The target is the putative disulfide oxidoreductase YuzD from Bacillus subtilis.

Target sequence: MMKPVMLSVYGAENVCASCVNMPTAKDTYEWLEAALKRKYPNQPFEMQYIDIHEPPDNEHAKELAEKIRNDEYFYPLVLVEDKIVGEGNPKLKDVYEEMEKHGYTENR

Starting minibinder sequence: SDPELEALIREALDDYDAFAARIYAMVGRKIREGEREGALEAAEAAAERFLRRLREDLEGHPEHREAILSLIAEQFRMELEEIRRMLAQ

Co-folded model of the target and the binder:
Amino acid sequence: MMKPVMLSVYGAENVCASCVNMPTAKDTYEWLEAALKRKYPNQPFEMQYIDIHEPPDNEHAKELAEKIRNDEYFYPLVLVEDKIVGEGNPKLKDVYEEMEKHGYTENR
Amino acid sequence: SDPELEALIREALDDYDAFAARIYAMVGRKIREGEREGALEAAEAAAERFLRRLREDLEGHPEHREAILSLIAEQFRMELEEIRRMLAQ
Repeated sequence: MMKPVMLSVYGAENVCASCVNMPTAKDTYEWLEAALKRKYPNQPFEMQYIDIHEPPDNEHAKELAEKIRNDEYFYPLVLVEDKIVGEGNPKLKDVYEEMEKHGYTENR
Repeated sequence: SDPELEALIREALDDYDAFAARIYAMVGRKIREGEREGALEAAEAAAERFLRRLREDLEGHPEHREAILSLIAEQFRMELEEIRRMLAQ
């Protein structure tokens, strides 16, 4: 059994009126969790949601949250471990490709 | 016509449209908040990030990659010129 990878979704509330049709970062978190549980039903993984205004007390998360607040990346920002795999509108294909590099396989 | 190329172009344009909307939203927020300085540079950096990921996504389609990248790069060139005009107002 491989070690569970950590997926992180960075975000905040949308405050842009022209963006009302875009999924929130929490919508992205929930949608991604459901998709990954369906694809890897017997291979555990961990997920966290990180508010860019209140990041956890570690240097990587604080640095990345600051970059997002400074418009160096768009949120929702999705990571598998320390690798960015999605910015704004993450694609399942990109997430699955990175999960496979960590030993995840469909039908396990 | 090549149906595989047409499908790849449609997907790239859909992805472009969604990402470009985020660029416009960012620039509009910077204008509203009085943070105009650096807005064009941030938009240019965002376009470069998109093109880099698109190149990676197209590694499996080498016969179409250059044409699709050129099409999307032209979309960004036109959009960045519009952003430049917005910031000059």

However plausible, the structures and binding effects described here are computed, not measured.

## Trial 1: F19R/M26Y

Both swaps fall in the binder's first helix, where F19 rests against target F74 and E87, and M26 against target D71 and F74. The predicted effect is strongly unfavorable for binding, so the starting design remains the incumbent, the best so far. No reliable pose emerges to show which swap is responsible.

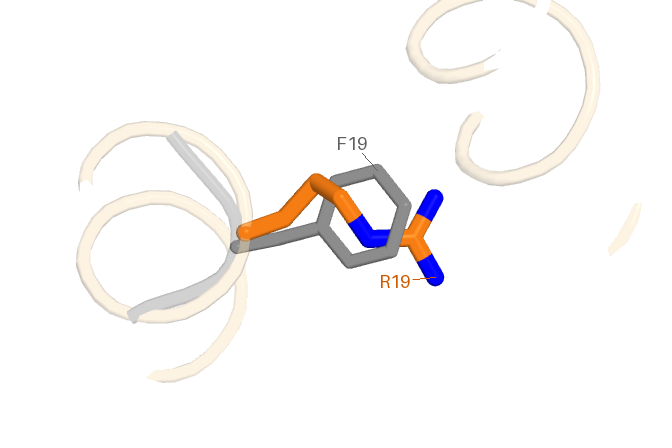
F19R, with the old binder overlaid on the new pose and no target residue near enough to draw; close-ups show old side chains gray, new ones orange and target residues blue. In every panel, a dashed line is a polar contact in that particular model; the discussion ignores those that don't recur across predictions.

## Trial 2: E11G/R49H

Binder E11, in helix 1, forms a salt bridge with target K91. Binder R49, in helix 2, pairs with target E87, leans on Y73 and hydrogen-bonds to the E72 backbone. The mutant's predicted binding is greatly diminished, and its placement is uncertain. Glycine has no side chain and histidine is short and mostly neutral, so both charge pairs are probably forfeited.

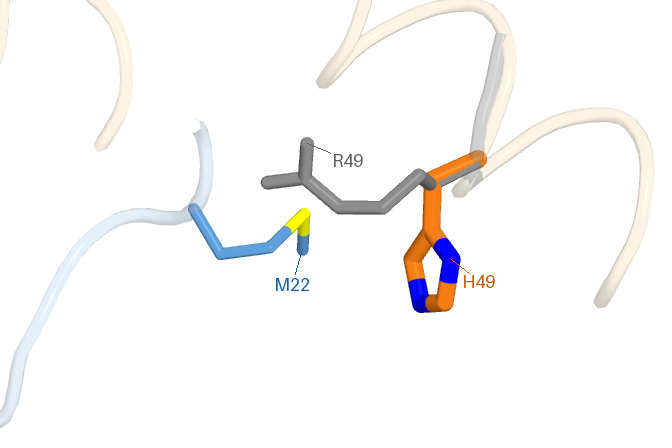
R49H and target M22, with the old binder overlaid on the new pose.

## Trial 3: F19Y/M26F

Binder F19 and M26, which both touch target F74, become tyrosine and phenylalanine. Modelled binding after these swaps is much weaker. Both rings keep the old contacts, and Y19 adds a hydrogen bond to target E87. Despite gains elsewhere, however, binder R22 loses target F74 and its bonds to the Y75 and G88 backbones. The added bulk may displace this arginine.

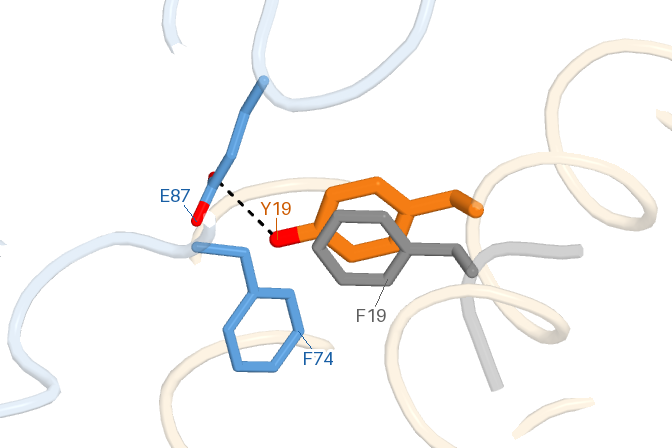
F19Y beside target F74 and E87.

## Trial 4: M26Y

Here binder M26, lying against target D71 and F74, changes alone. It seems from the prediction that M26Y, placed in the incumbent, is highly unfavorable to binding. No dependable pose is found, so this swap could by itself account for trial 1. A rigid ring may not fit where flexible methionine does.

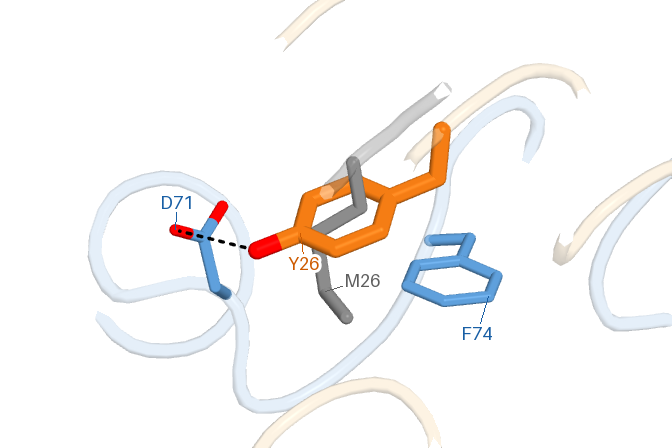
M26Y beside target D71 and F74.

## Trial 5: R49I

Isoleucine replaces the binder arginine that reaches target E72, Y73 and E87. The computed effect on binding is very unfavorable. The model cannot place the binder with confidence, plausibly because a short hydrocarbon supplies neither the salt bridge nor the hydrogen bond.

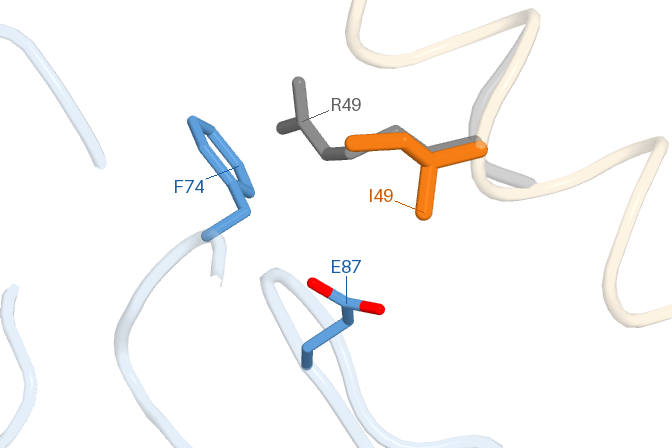
R49I and target F74 and E87, with the old binder overlaid on the new pose.

## Trial 6: R49K

Lysine keeps the positive charge that binder R49 presents to target E87. For this mutant, predicted binding is sharply diminished. K49 retains that salt bridge and the bond to the target's E72 backbone, but loses Y73. The binder's E11 and R22 also part from target K91 and F74, respectively. Charge alone appears insufficient; arginine's reach and flat tip may matter too.

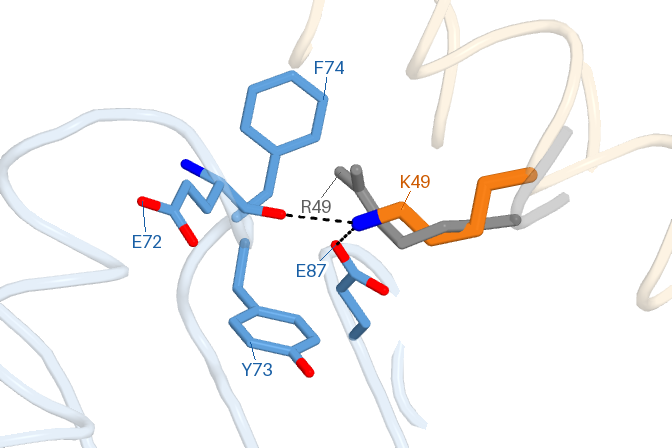
R49K among target E72, Y73, F74 and E87.

## Trial 7: F19L/R22E

Binder F19 touches target F74 and E87. One turn along, R22 lies against target M22, F74 and G88, hydrogen-bonding to N89 and the Y75 and G88 backbones. Binding after the swaps is predicted to be far weaker. The binder adopts a different pose in which neither new residue keeps a lasting contact, perhaps because glutamate cannot donate arginine's hydrogen bonds.

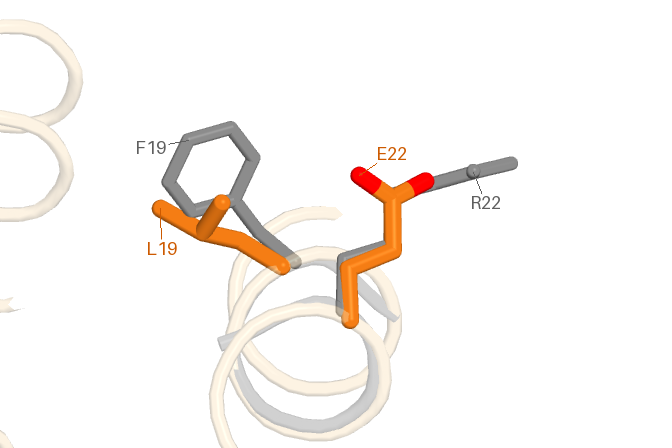
F19L/R22E, with the old binder overlaid on the new pose and no target residue near enough to draw.

## Trial 8: R22E/E82S

The same charge reversal at binder R22 now accompanies a swap at E82, a helix 3 residue with no stable target contact. In the incumbent, this pair seems unfavorable to modelled binding. E22 keeps only the contact with target F74, again suggesting that the arginine's hydrogen bonds matter.

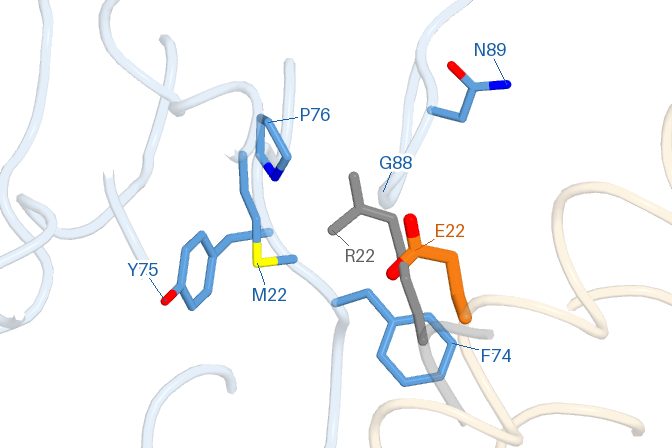
R22E among target M22, F74, Y75, P76, G88 and N89.

## Trial 9: A18Q/D57H

Binder A18, in helix 1, grazes target M22 and N89, while D57, in helix 2, sits near the similarly negative target D94. The predicted effect is favorable for binding, and this design becomes the incumbent.

Q18 still makes only glancing contact. H57, however, settles against target K91, K93 and D94, with a backbone hydrogen bond to K93 and a hydrogen bond to D94. Binder R53 also gains a salt bridge to target E87. Replacing repulsion with bonding probably explains the gain, though neither swap is tested alone.

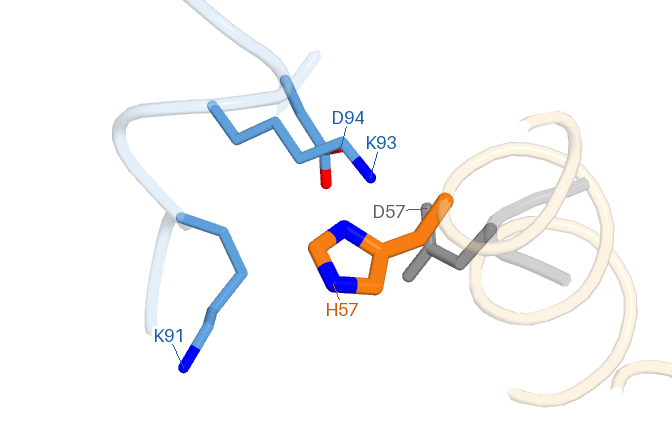
D57H beside target K91, K93 and D94.

## Trial 10: Q18M/F19K

Binder Q18 skims target M22 and N89, and its neighbor F19 meets target F74 and E87. The mutant's computed binding is greatly diminished. No trustworthy pose is available to explain why, although burying a charge beside the target's F74 ring could be costly.

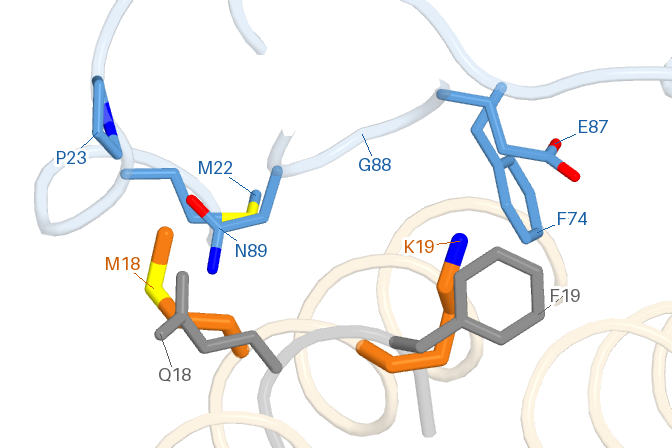
Q18M/F19K among target M22, P23, F74, E87, G88 and N89.

## Trial 11: E11A/Y16F

In helix 1, binder E11 pairs with target K91, while Y16 has no persistent target contact. Binding after E11A/Y16F is expected to be weaker. Neither new residue engages the target, and binder R53 loses its salt bridge to target E87. The missing charge pairs are a likely cause, but Y16F may contribute.

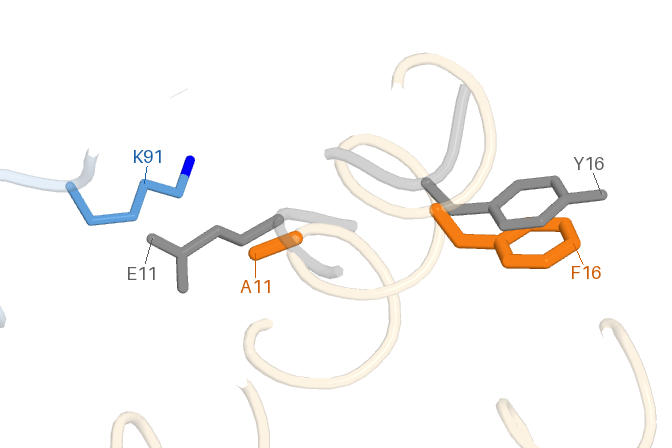
E11A/Y16F with target K91.

## Trial 12: R22A/H57D

Binder R22 contacts target M22, F74, G88 and the Y75 backbone; H57 contacts target K91, K93 and D94. Placed in the incumbent, these swaps seem very unfavorable to predicted binding. The pose shifts, A22 reaches only target F74, and D57 again faces the like charge of target D94. Two anchors have probably been weakened together.

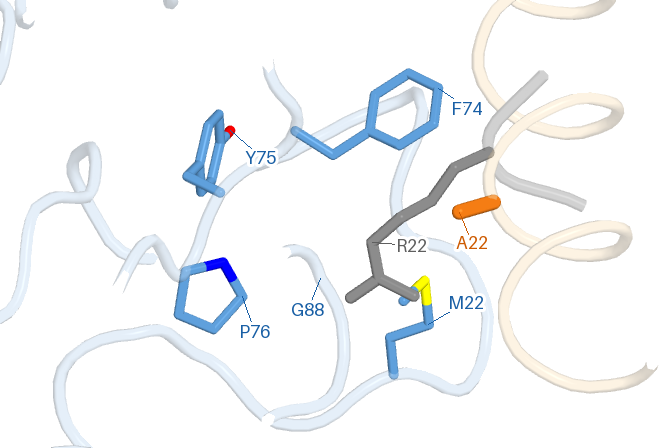
R22A among target M22, F74, Y75, P76 and G88.

## Trial 13: M26R

Arginine replaces binder M26 against target D71 and F74. The modelled effect is strongly unfavorable for binding. R26 keeps both contacts and adds a hydrogen bond to the D71 backbone, but binder K30 and R22 lose their packing against target D71 and G88, respectively. The longer, charged side chain may disturb its neighbors.

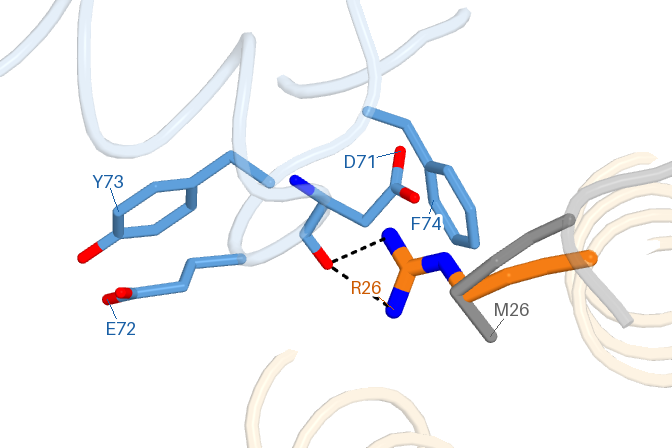
M26R beside target D71, E72, Y73 and F74.

## Trial 14: D15W/R49Y

Binder D15, in helix 1, pairs with target K91 and hydrogen-bonds to N89; R49 holds target E72, Y73 and E87. In this mutant, predicted binding is severely diminished. No convincing pose emerges, plausibly because bulky neutral rings replace charged partners on both helices.

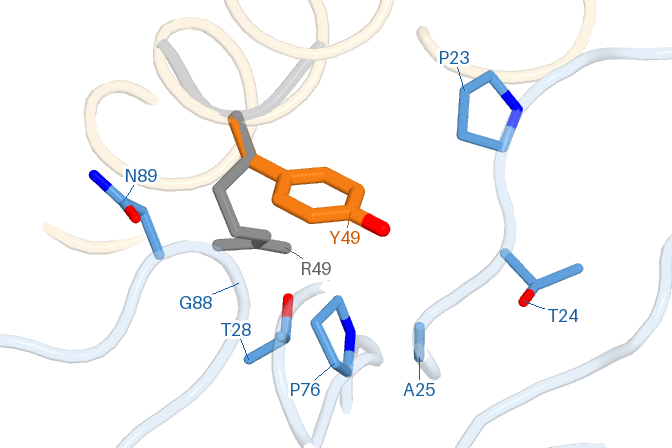
R49Y and target P23, T24, A25, T28, P76, G88 and N89, with the old binder overlaid on the new pose.

## Trial 15: A42K

Binder A42, in helix 2, makes no consistent target contact. Computed binding after A42K is slightly stronger, and the swap joins A18Q/D57H in the incumbent. K42 hydrogen-bonds to the target's N70 backbone and rests on D71. Its length probably extends the interface to a patch that alanine cannot reach.

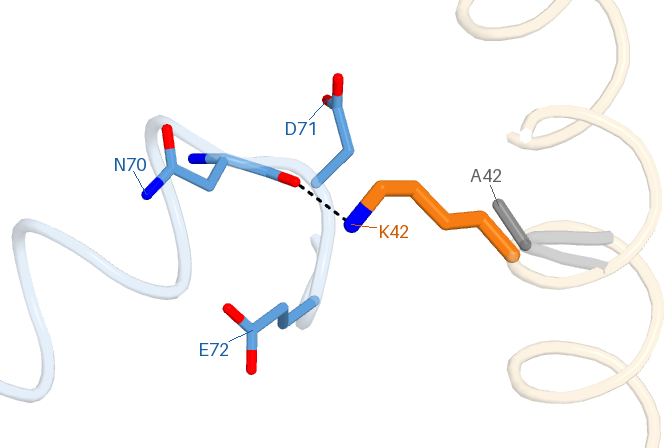
A42K beside target N70, D71 and E72.

## Trial 16: F19N/E74F

Binder F19 lies against target F74 and E87; the binder's own E74, in helix 3, has no stable target contact. It seems that F19N/E74F is favorable to predicted binding, and both swaps enter the incumbent.

N19 only brushes target F74, the new phenylalanine does not engage the target, and binder Q18 now rests against target N89. These contacts do not clearly explain the gain, and neither swap can be credited alone.

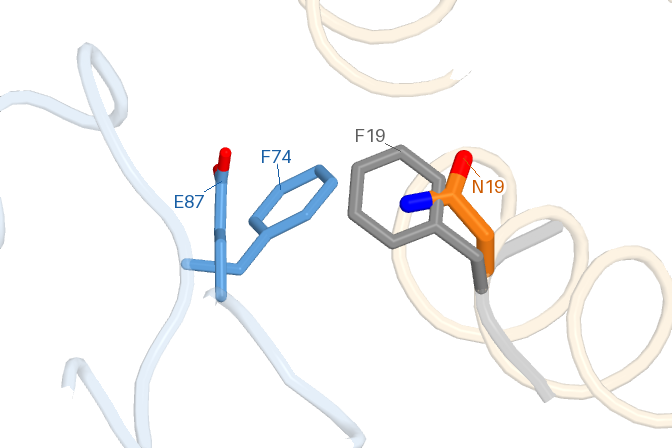
F19N with target F74 and E87.

## Trial 17: M26N/K30Y

Binder M26 touches target D71 and F74, and K30, a turn further along helix 1, forms a salt bridge with that same aspartate. The predicted effect is highly unfavorable for binding. The pose is unresolved, but losing nonpolar packing and a charge pair together is a reasonable explanation.

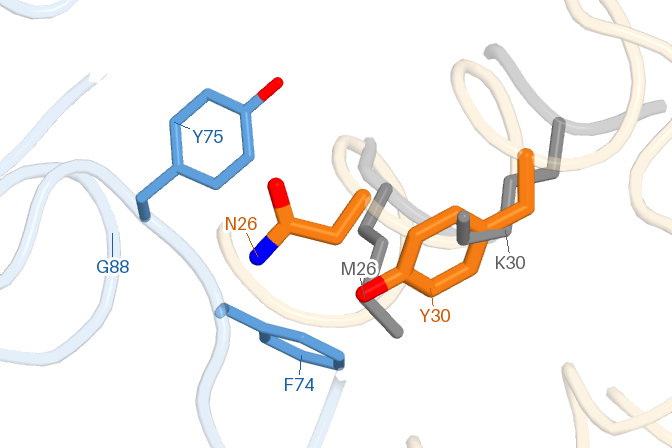
M26N/K30Y and target F74, Y75 and G88, with the old binder overlaid on the new pose.

## What the target wants

The best design comes from trial 16 and carries A18Q/F19N/A42K/D57H/E74F. Its interface is confidently modelled, and its predicted binding is far better than the starting design's.

Final sequence: SDPELEALIREALDDYDQNAARIYAMVGRKIREGEREGALEKAEAAAERFLRRLREHLEGHPEHREAILSLIAFQFRMELEEIRRMLAQ

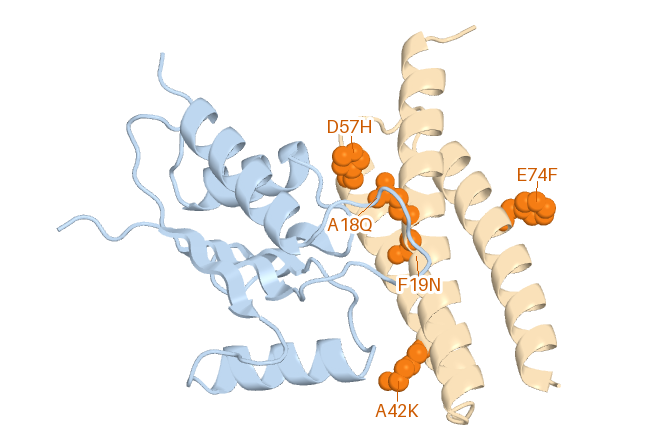
The final complex, with the target pale blue, the binder pale orange and side chains that differ from the start as orange spheres.

The predictions favor surrounding target F74 with binder R22, I23, M26 and A46. They prefer flexible, nonpolar methionine at binder position 26, where tyrosine and arginine each fare badly. They also favor arginines at 22 and 49, which combine packing with hydrogen bonds to the target backbone; at 49, even lysine is a poor substitute.

Around this center, the predictions favor complementary charges: binder E11 and D15 facing target K91, binder R49 and R53 facing target E87, and binder R29, K30 and, with slight benefit, K42 near target D71. At binder position 57, histidine appears to suit target D94. Position 19 need not be aromatic, since asparagine serves there, at least alongside E74F.

The predictions argue against stripping the salt bridges, shortening R22 or R49, putting a ring at binder position 26, or setting an acid beside target D94.